Interviewer: This site on a four helix bundle protein from Reichenbachiella faecimaris is a long hydrophobic surface bordered by charges of both signs. A binder has to cover the greasy part while accommodating the rim.

The target: MAMTTGFVTHENLEVWIEARNLISKIYRASKKFPKEEMYELTNQIRRGAISVPSNIAEGSGRNTTKDKLQFFYISRGSLFELKTQMFVALDFNFITEKGKNDLKSTLNFVKSF

The starting minibinder: MTIRELIEILLGATRLLKMFFEATKRGAEREGTPESRADVAILSAEIRRLDALEAELERMEAS

Predicted structure:
Amino acid sequence: MAMTTGFVTHENLEVWIEARNLISKIYRASKKFPKEEMYELTNQIRRGAISVPSNIAEGSGRNTTKDKLQFFYISRGSLFELKTQMFVALDFNFITEKGKNDLKSTLNFVKSF
Amino acid sequence: MTIRELIEILLGATRLLKMFFEATKRGAEREGTPESRADVAILSAEIRRLDALEAELERMEAS
């Protein structure tokens, strides 16, 4: 049965609400991106970050497992892309930001991927 | 945006995707068909991968 008005189950509603909450958080955080200095990376991170919860919200509205899986794989792809872009951003920040010695172990861990 | 904010967003996205996979897995378990049982196996494997990513991100957040 097609979902014409919203979520079918309590679980689907919770997923949708949490997806909306994450989108809001990303939108507020992305306003802090430097406009000119990492413009292409900033745009890619914003698009990828919003894509994860957006596709999850779309999938949560589907009725069959097969249809939901389509959106899972899109969302999963976006999540791993975002992870990669985050590591790129860490590299830039580590190189350009003095005094971040606490990030040494994190940066080494990130590079081992 | 700060590095901490990026880690928090990625952790939130990972947890949200886990919620989605877990809810879908429970739905597939309720269906009980051979096709849905195969889907359960796929979803279980994906949840395990997301568990590993979540643990990794939590370590990064703690450091």

What kind of evidence do we have?

Designer: Every structure and every effect on binding is a model's prediction, with nothing measured in an assay.

Interviewer: The binder has two helices. In the first, Leu10 touches target Lys83 and Met86. What does p.Leu10Met do?

Designer: The model finds binding about as likely, so leucine stays. Methionine also reaches target Leu79 and Leu82, apparently to little benefit.

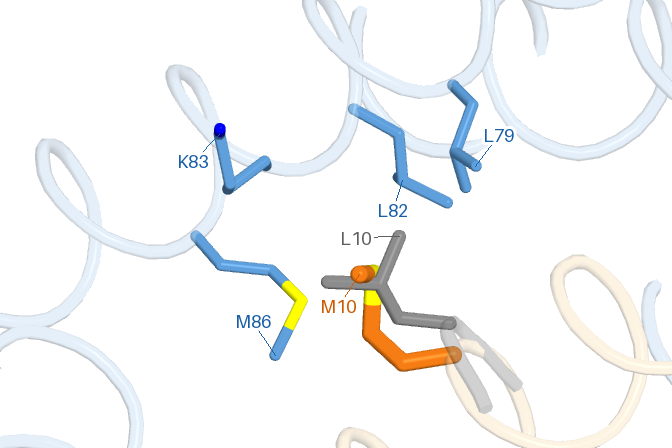
p.Leu10Met, with the old side chain gray, the new one orange, and target Leu79, Leu82, Lys83 and Met86 blue. Here and below, any dashes link polar atoms that lie close in one sampled model; the text follows the consensus of the predictions, so the two can differ.

Interviewer: And p.Leu16Glu/p.Phe20Leu/p.Leu50Phe? Binder Leu16 and Phe20 both cover target Val15 and Ile56, while Leu50, in the binder's second helix, grazes target Leu79.

Designer: This mutant is less likely to bind, by the model, and is dropped. It cannot be placed reliably. Burying glutamate could be costly, but the three effects aren't separated.

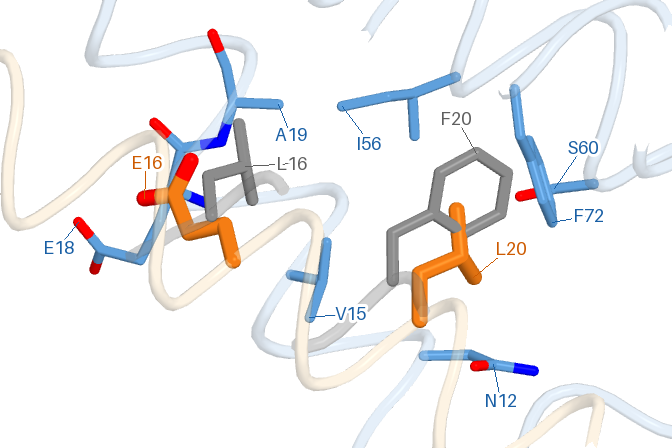
p.Leu16Glu/p.Phe20Leu near target Val15, Ala19, Ile56 and Phe72.

Interviewer: What about p.Leu53Ala, in the second helix, where leucine meets target Lys83?

Designer: The predicted chance of binding hardly moves, and leucine remains. Alanine touches target Phe113, and contacts rearrange along the first helix, perhaps offsetting the lost bulk.

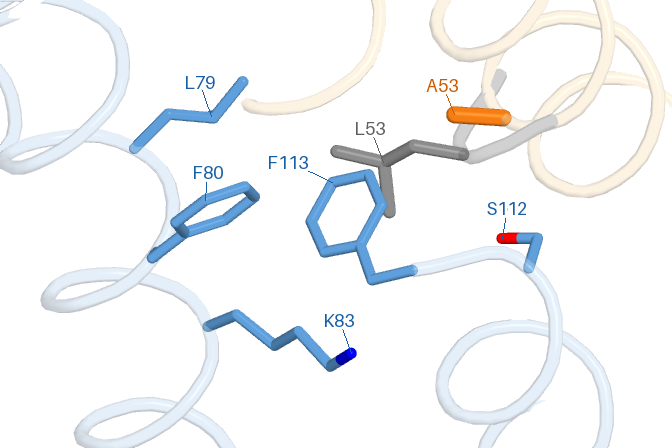
p.Leu53Ala with target Leu79, Phe80, Lys83 and Phe113.

Interviewer: Binder Leu17 sits among target Ile56, Ser75, Arg76 and Leu79. How does p.Leu17Phe fare?

Designer: Binding becomes less likely in the model, so it isn't kept. No dependable pose emerges; the ring may be too bulky for that space.

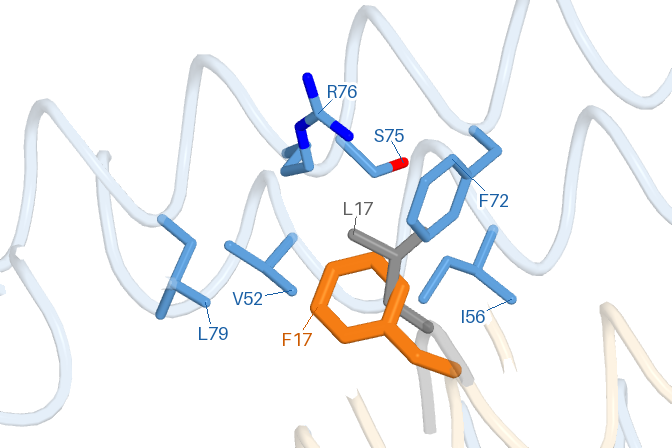
p.Leu17Phe among target Ile56, Ser75, Arg76 and Leu79.

Interviewer: Take p.Phe20Leu alone. The ring spans target Val15, Ile56, Gly59, Ser60 and Phe72.

Designer: The model rates it less likely to bind, with an uncertain placement, and phenylalanine stays. Leucine is also hydrophobic, so this patch probably needs the ring's broad, flat surface.

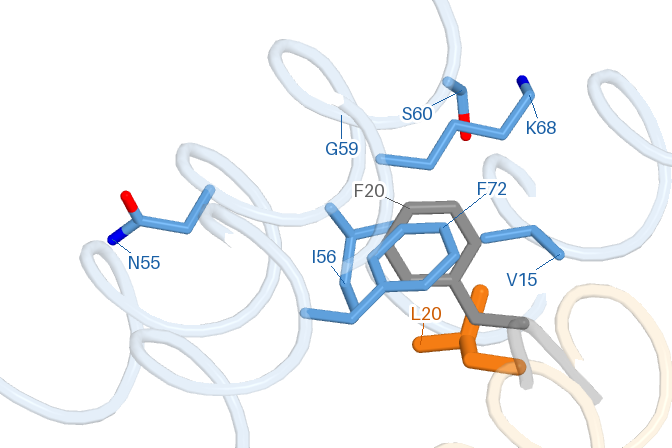
p.Phe20Leu beside target Val15, Ile56, Gly59, Ser60 and Phe72.

Interviewer: What of p.Leu10Phe/p.Arg49Tyr/p.Leu50Ala? The old residues lie, respectively, against target Lys83 and Met86, near Arg76, and just within reach of Leu79.

Designer: It is predicted to be no more or less likely to bind, leaving the running best unchanged. The pose shifts, the phenylalanine extends to target Leu107 and Val110, and the tyrosine meets target Phe113. Gains and losses could be cancelling.

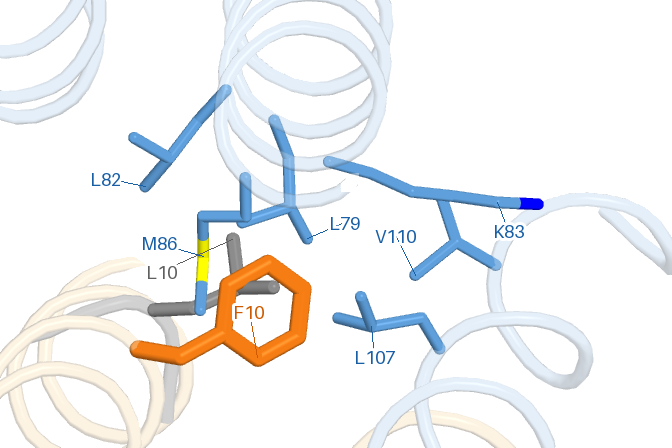
p.Leu10Phe with target Leu82, Met86, Leu107 and Val110.

Interviewer: And p.Leu6Ile/p.Leu17Arg/p.Glu56Gln? Binder Leu6 rests on target Met86, Leu17 lies by target Ile56 and Arg76, and Glu56 skims target Phe113.

Designer: That one is less likely to bind, by the model, and is set aside. There is no trustworthy pose. I suspect the arginine, a charge in a largely hydrophobic space beside target Arg76, though it isn't tested alone.

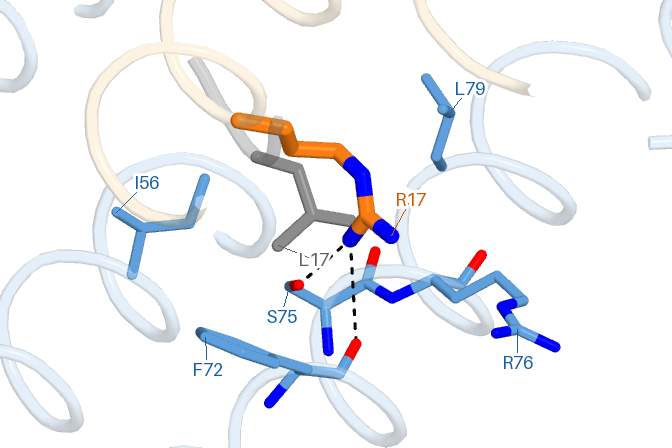
p.Leu17Arg near target Ile56, Phe72, Arg76 and Leu79.

Interviewer: Binder Arg49, in the second helix, lies close to target Arg76. What happens with p.Arg49Glu?

Designer: The model makes it more likely to bind, and it becomes the running best. Glutamate forms a salt bridge with target Arg76. Trading repulsion for attraction plausibly outweighs binder Leu17 losing touch with target Leu79.

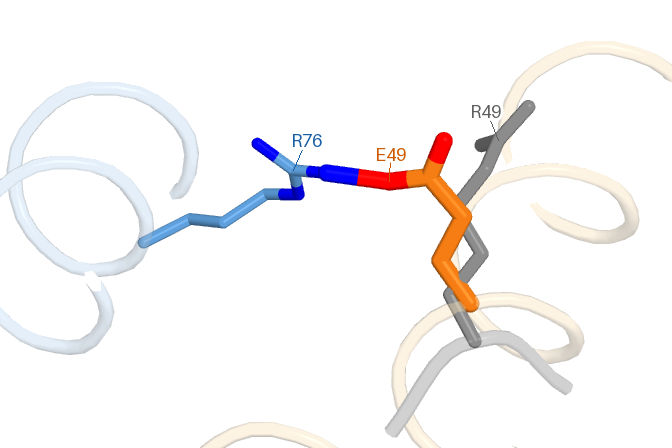
p.Arg49Glu beside target Arg76.

Interviewer: Gly12, in the binder's first helix, has no consistent partner. What about p.Gly12Glu?

Designer: Its modelled chance of binding is much the same, so glycine stays. Glutamate does pair with target Lys25, but water may compete with that salt bridge.

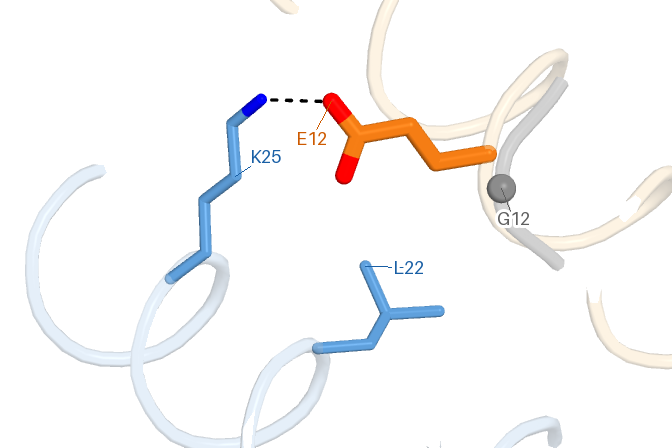
p.Gly12Glu near target Leu22 and Lys25.

Interviewer: Binder Glu46 touches target Tyr73 and forms a salt bridge with target Arg76. How does p.Glu46Lys do?

Designer: It is far less likely to bind, by the model, and is discarded. Lysine puts a positive charge beside target Arg76, probably turning attraction into repulsion.

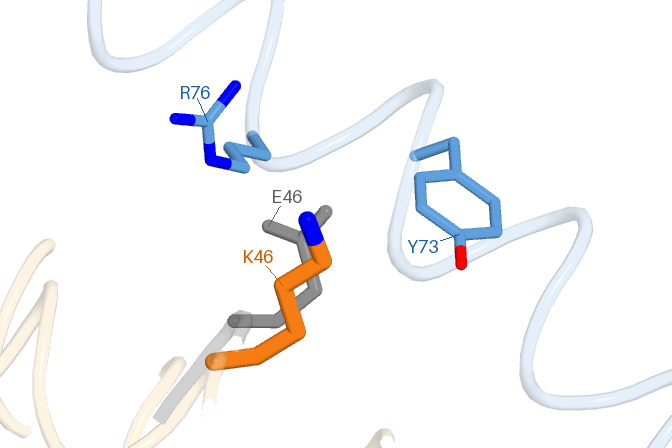
p.Glu46Lys with target Tyr73 and Arg76.

Interviewer: Binder Leu53 now lies against target Leu79, Phe80 and Lys83. And p.Leu53Ile?

Designer: The predicted likelihood of binding falls, so leucine is retained. Isoleucine keeps only target Phe80. Alanine is tolerated in the earlier background, so the trouble may be branching near the backbone more than lost contact.

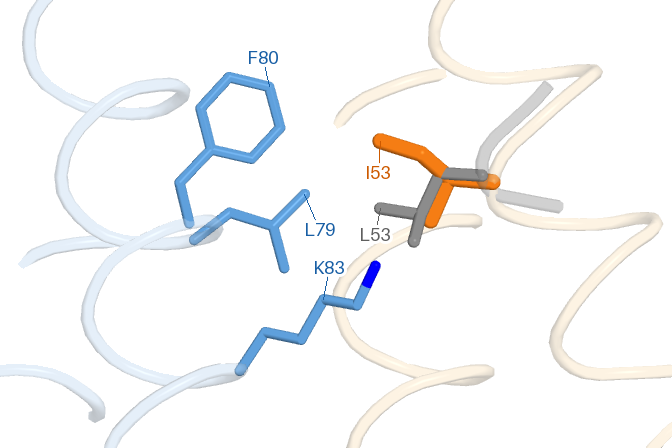
p.Leu53Ile against target Leu79, Phe80 and Lys83.

Interviewer: Consider p.Met19His/p.Ala23Val/p.Ala28Glu, in the first helix. Binder Met19 and Ala28 currently lack steady partners, and Ala23 brushes target Glu11.

Designer: Binding is more likely, by the model, and all three enter the running best. The glutamate hydrogen-bonds to target Thr65, while the other two make no lasting contact here. That bond could explain the gain, but no mutation can be credited individually.

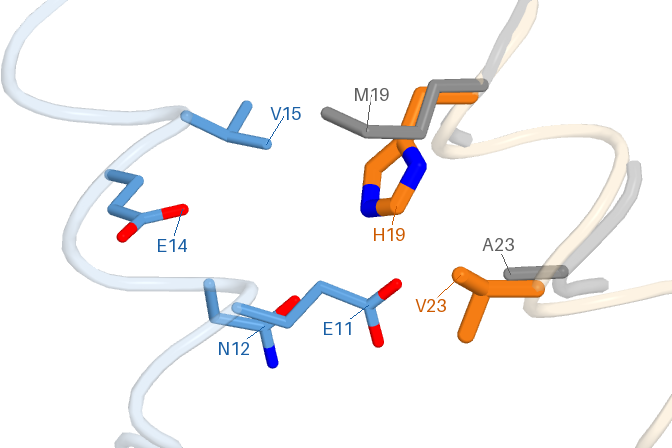
p.Met19His/p.Ala23Val near target Glu11, Asn12, Glu14 and Val15.

Interviewer: What does p.Phe21Leu do? That ring contacts target Leu69 and Phe72.

Designer: This mutant is predicted to be more likely to bind and is carried forward. Leucine keeps target Phe72 and the pose shifts. Binder Met1 gains a backbone hydrogen bond with target Lys32, Glu8 pairs with target Lys25, and Ala13 meets target Val52, though some packing near the binder's N-terminus goes. The smaller side chain may let the helix settle better.

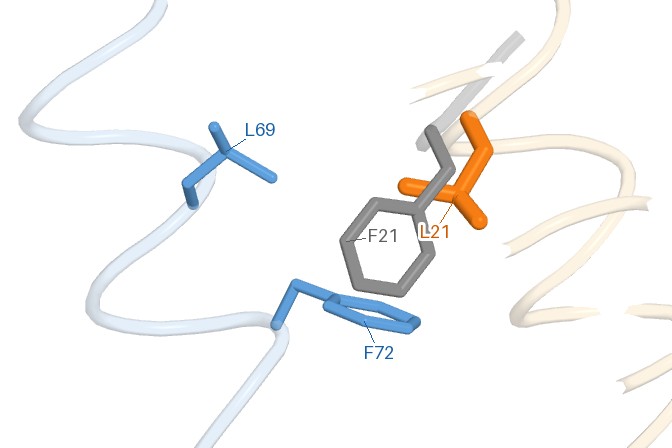
p.Phe21Leu beside target Leu69 and Phe72.

Interviewer: Binder Leu10 now touches target Leu82, Lys83 and Met86. What about p.Leu10Val?

Designer: The model sees little change in the chance of binding, and leucine stays. Valine still reaches target Leu82 and Met86. This position seems to accept various hydrophobic shapes.

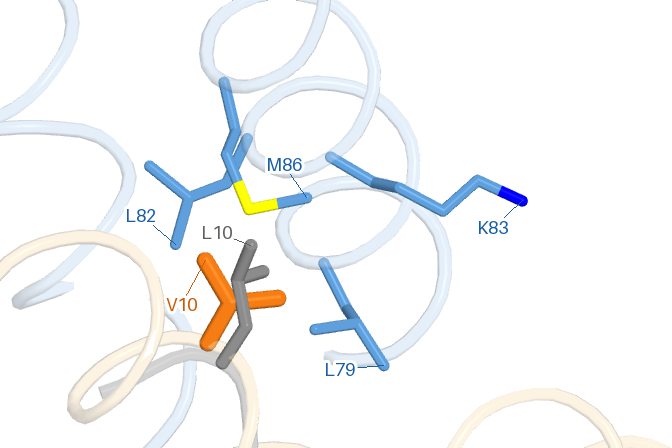
p.Leu10Val with target Leu79, Leu82, Lys83 and Met86.

Interviewer: And p.Met1Ser, at the binder's tip? Besides its backbone bond to target Lys32, methionine contacts target Ala29, Ser30 and Phe33.

Designer: It comes out more likely to bind in the model and joins the running best. Serine has no stable partner, and the salt bridge to target Lys25 goes. However, binder Thr2 and Leu6 now meet target Phe33, with Leu6 also reaching target Ile45. Removing methionine may make room for them.

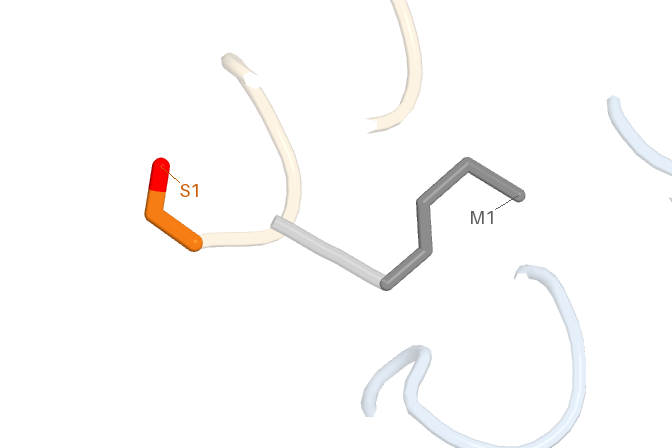
p.Met1Ser, with the old binder laid onto the new pose and no target residue close enough to draw.

Interviewer: Binder Glu8 now only grazes target Lys25. How does p.Glu8Asp fare?

Designer: Binding is about equally likely, by the model, so glutamate remains. Aspartate keeps the charge and the same glancing contact, which may be why.

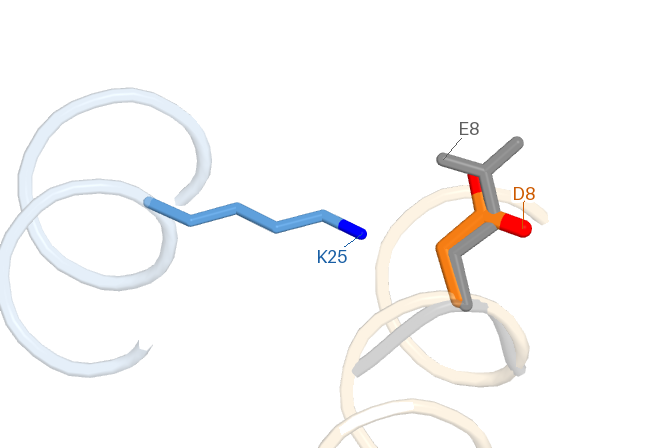
p.Glu8Asp near target Lys25.

Interviewer: Which design is best overall?

Designer: The one carrying p.Met1Ser/p.Met19His/p.Phe21Leu/p.Ala23Val/p.Ala28Glu/p.Arg49Glu. By the model, it is far more likely to bind than the starting design, and its interface is confidently predicted.

Its sequence: STIRELIEILLGATRLLKHFLEVTKRGEEREGTPESRADVAILSAEIRELDALEAELERMEAS

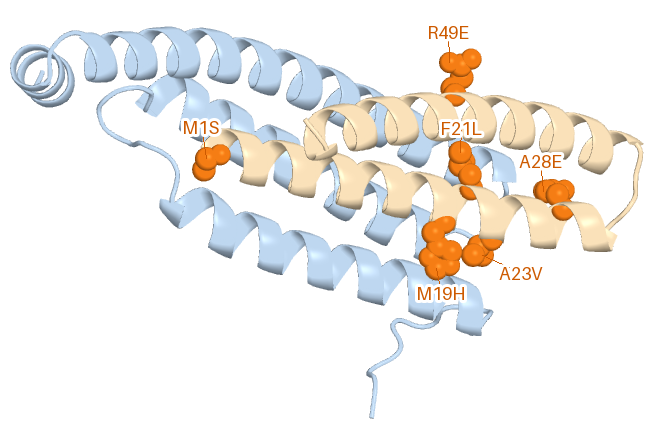
The whole final complex, with the target pale blue, the binder pale orange, and side chains that differ from the start as orange spheres.

Interviewer: So what does this target want from a binder?

Designer: The predictions favor a hydrophobic stripe along the binder's first helix: Leu6, Leu10, Leu16, Leu17 and Phe20, running from target Phe33 and Met86 to Ile56 and Phe72. Binder position 10 is forgiving, but 17 prefers leucine and 20 an aromatic ring. Smaller residues do better at 21 and 1, namely leucine and serine.

On the second helix, they favor leucine over isoleucine at 53, and acids at 46 and 49, near target Arg76. Only binder Glu46 keeps that salt bridge in the final complex, so removing repulsion may be much of the benefit at 49. On the rim, binder His19 and Glu28 end up hydrogen-bonded to target Glu18 and Thr65, respectively, though their separate worth is unknown.

The predictions argue against extra bulk at 17, probably against charges within the hydrophobic stripe, and most strongly against a positive charge facing target Arg76.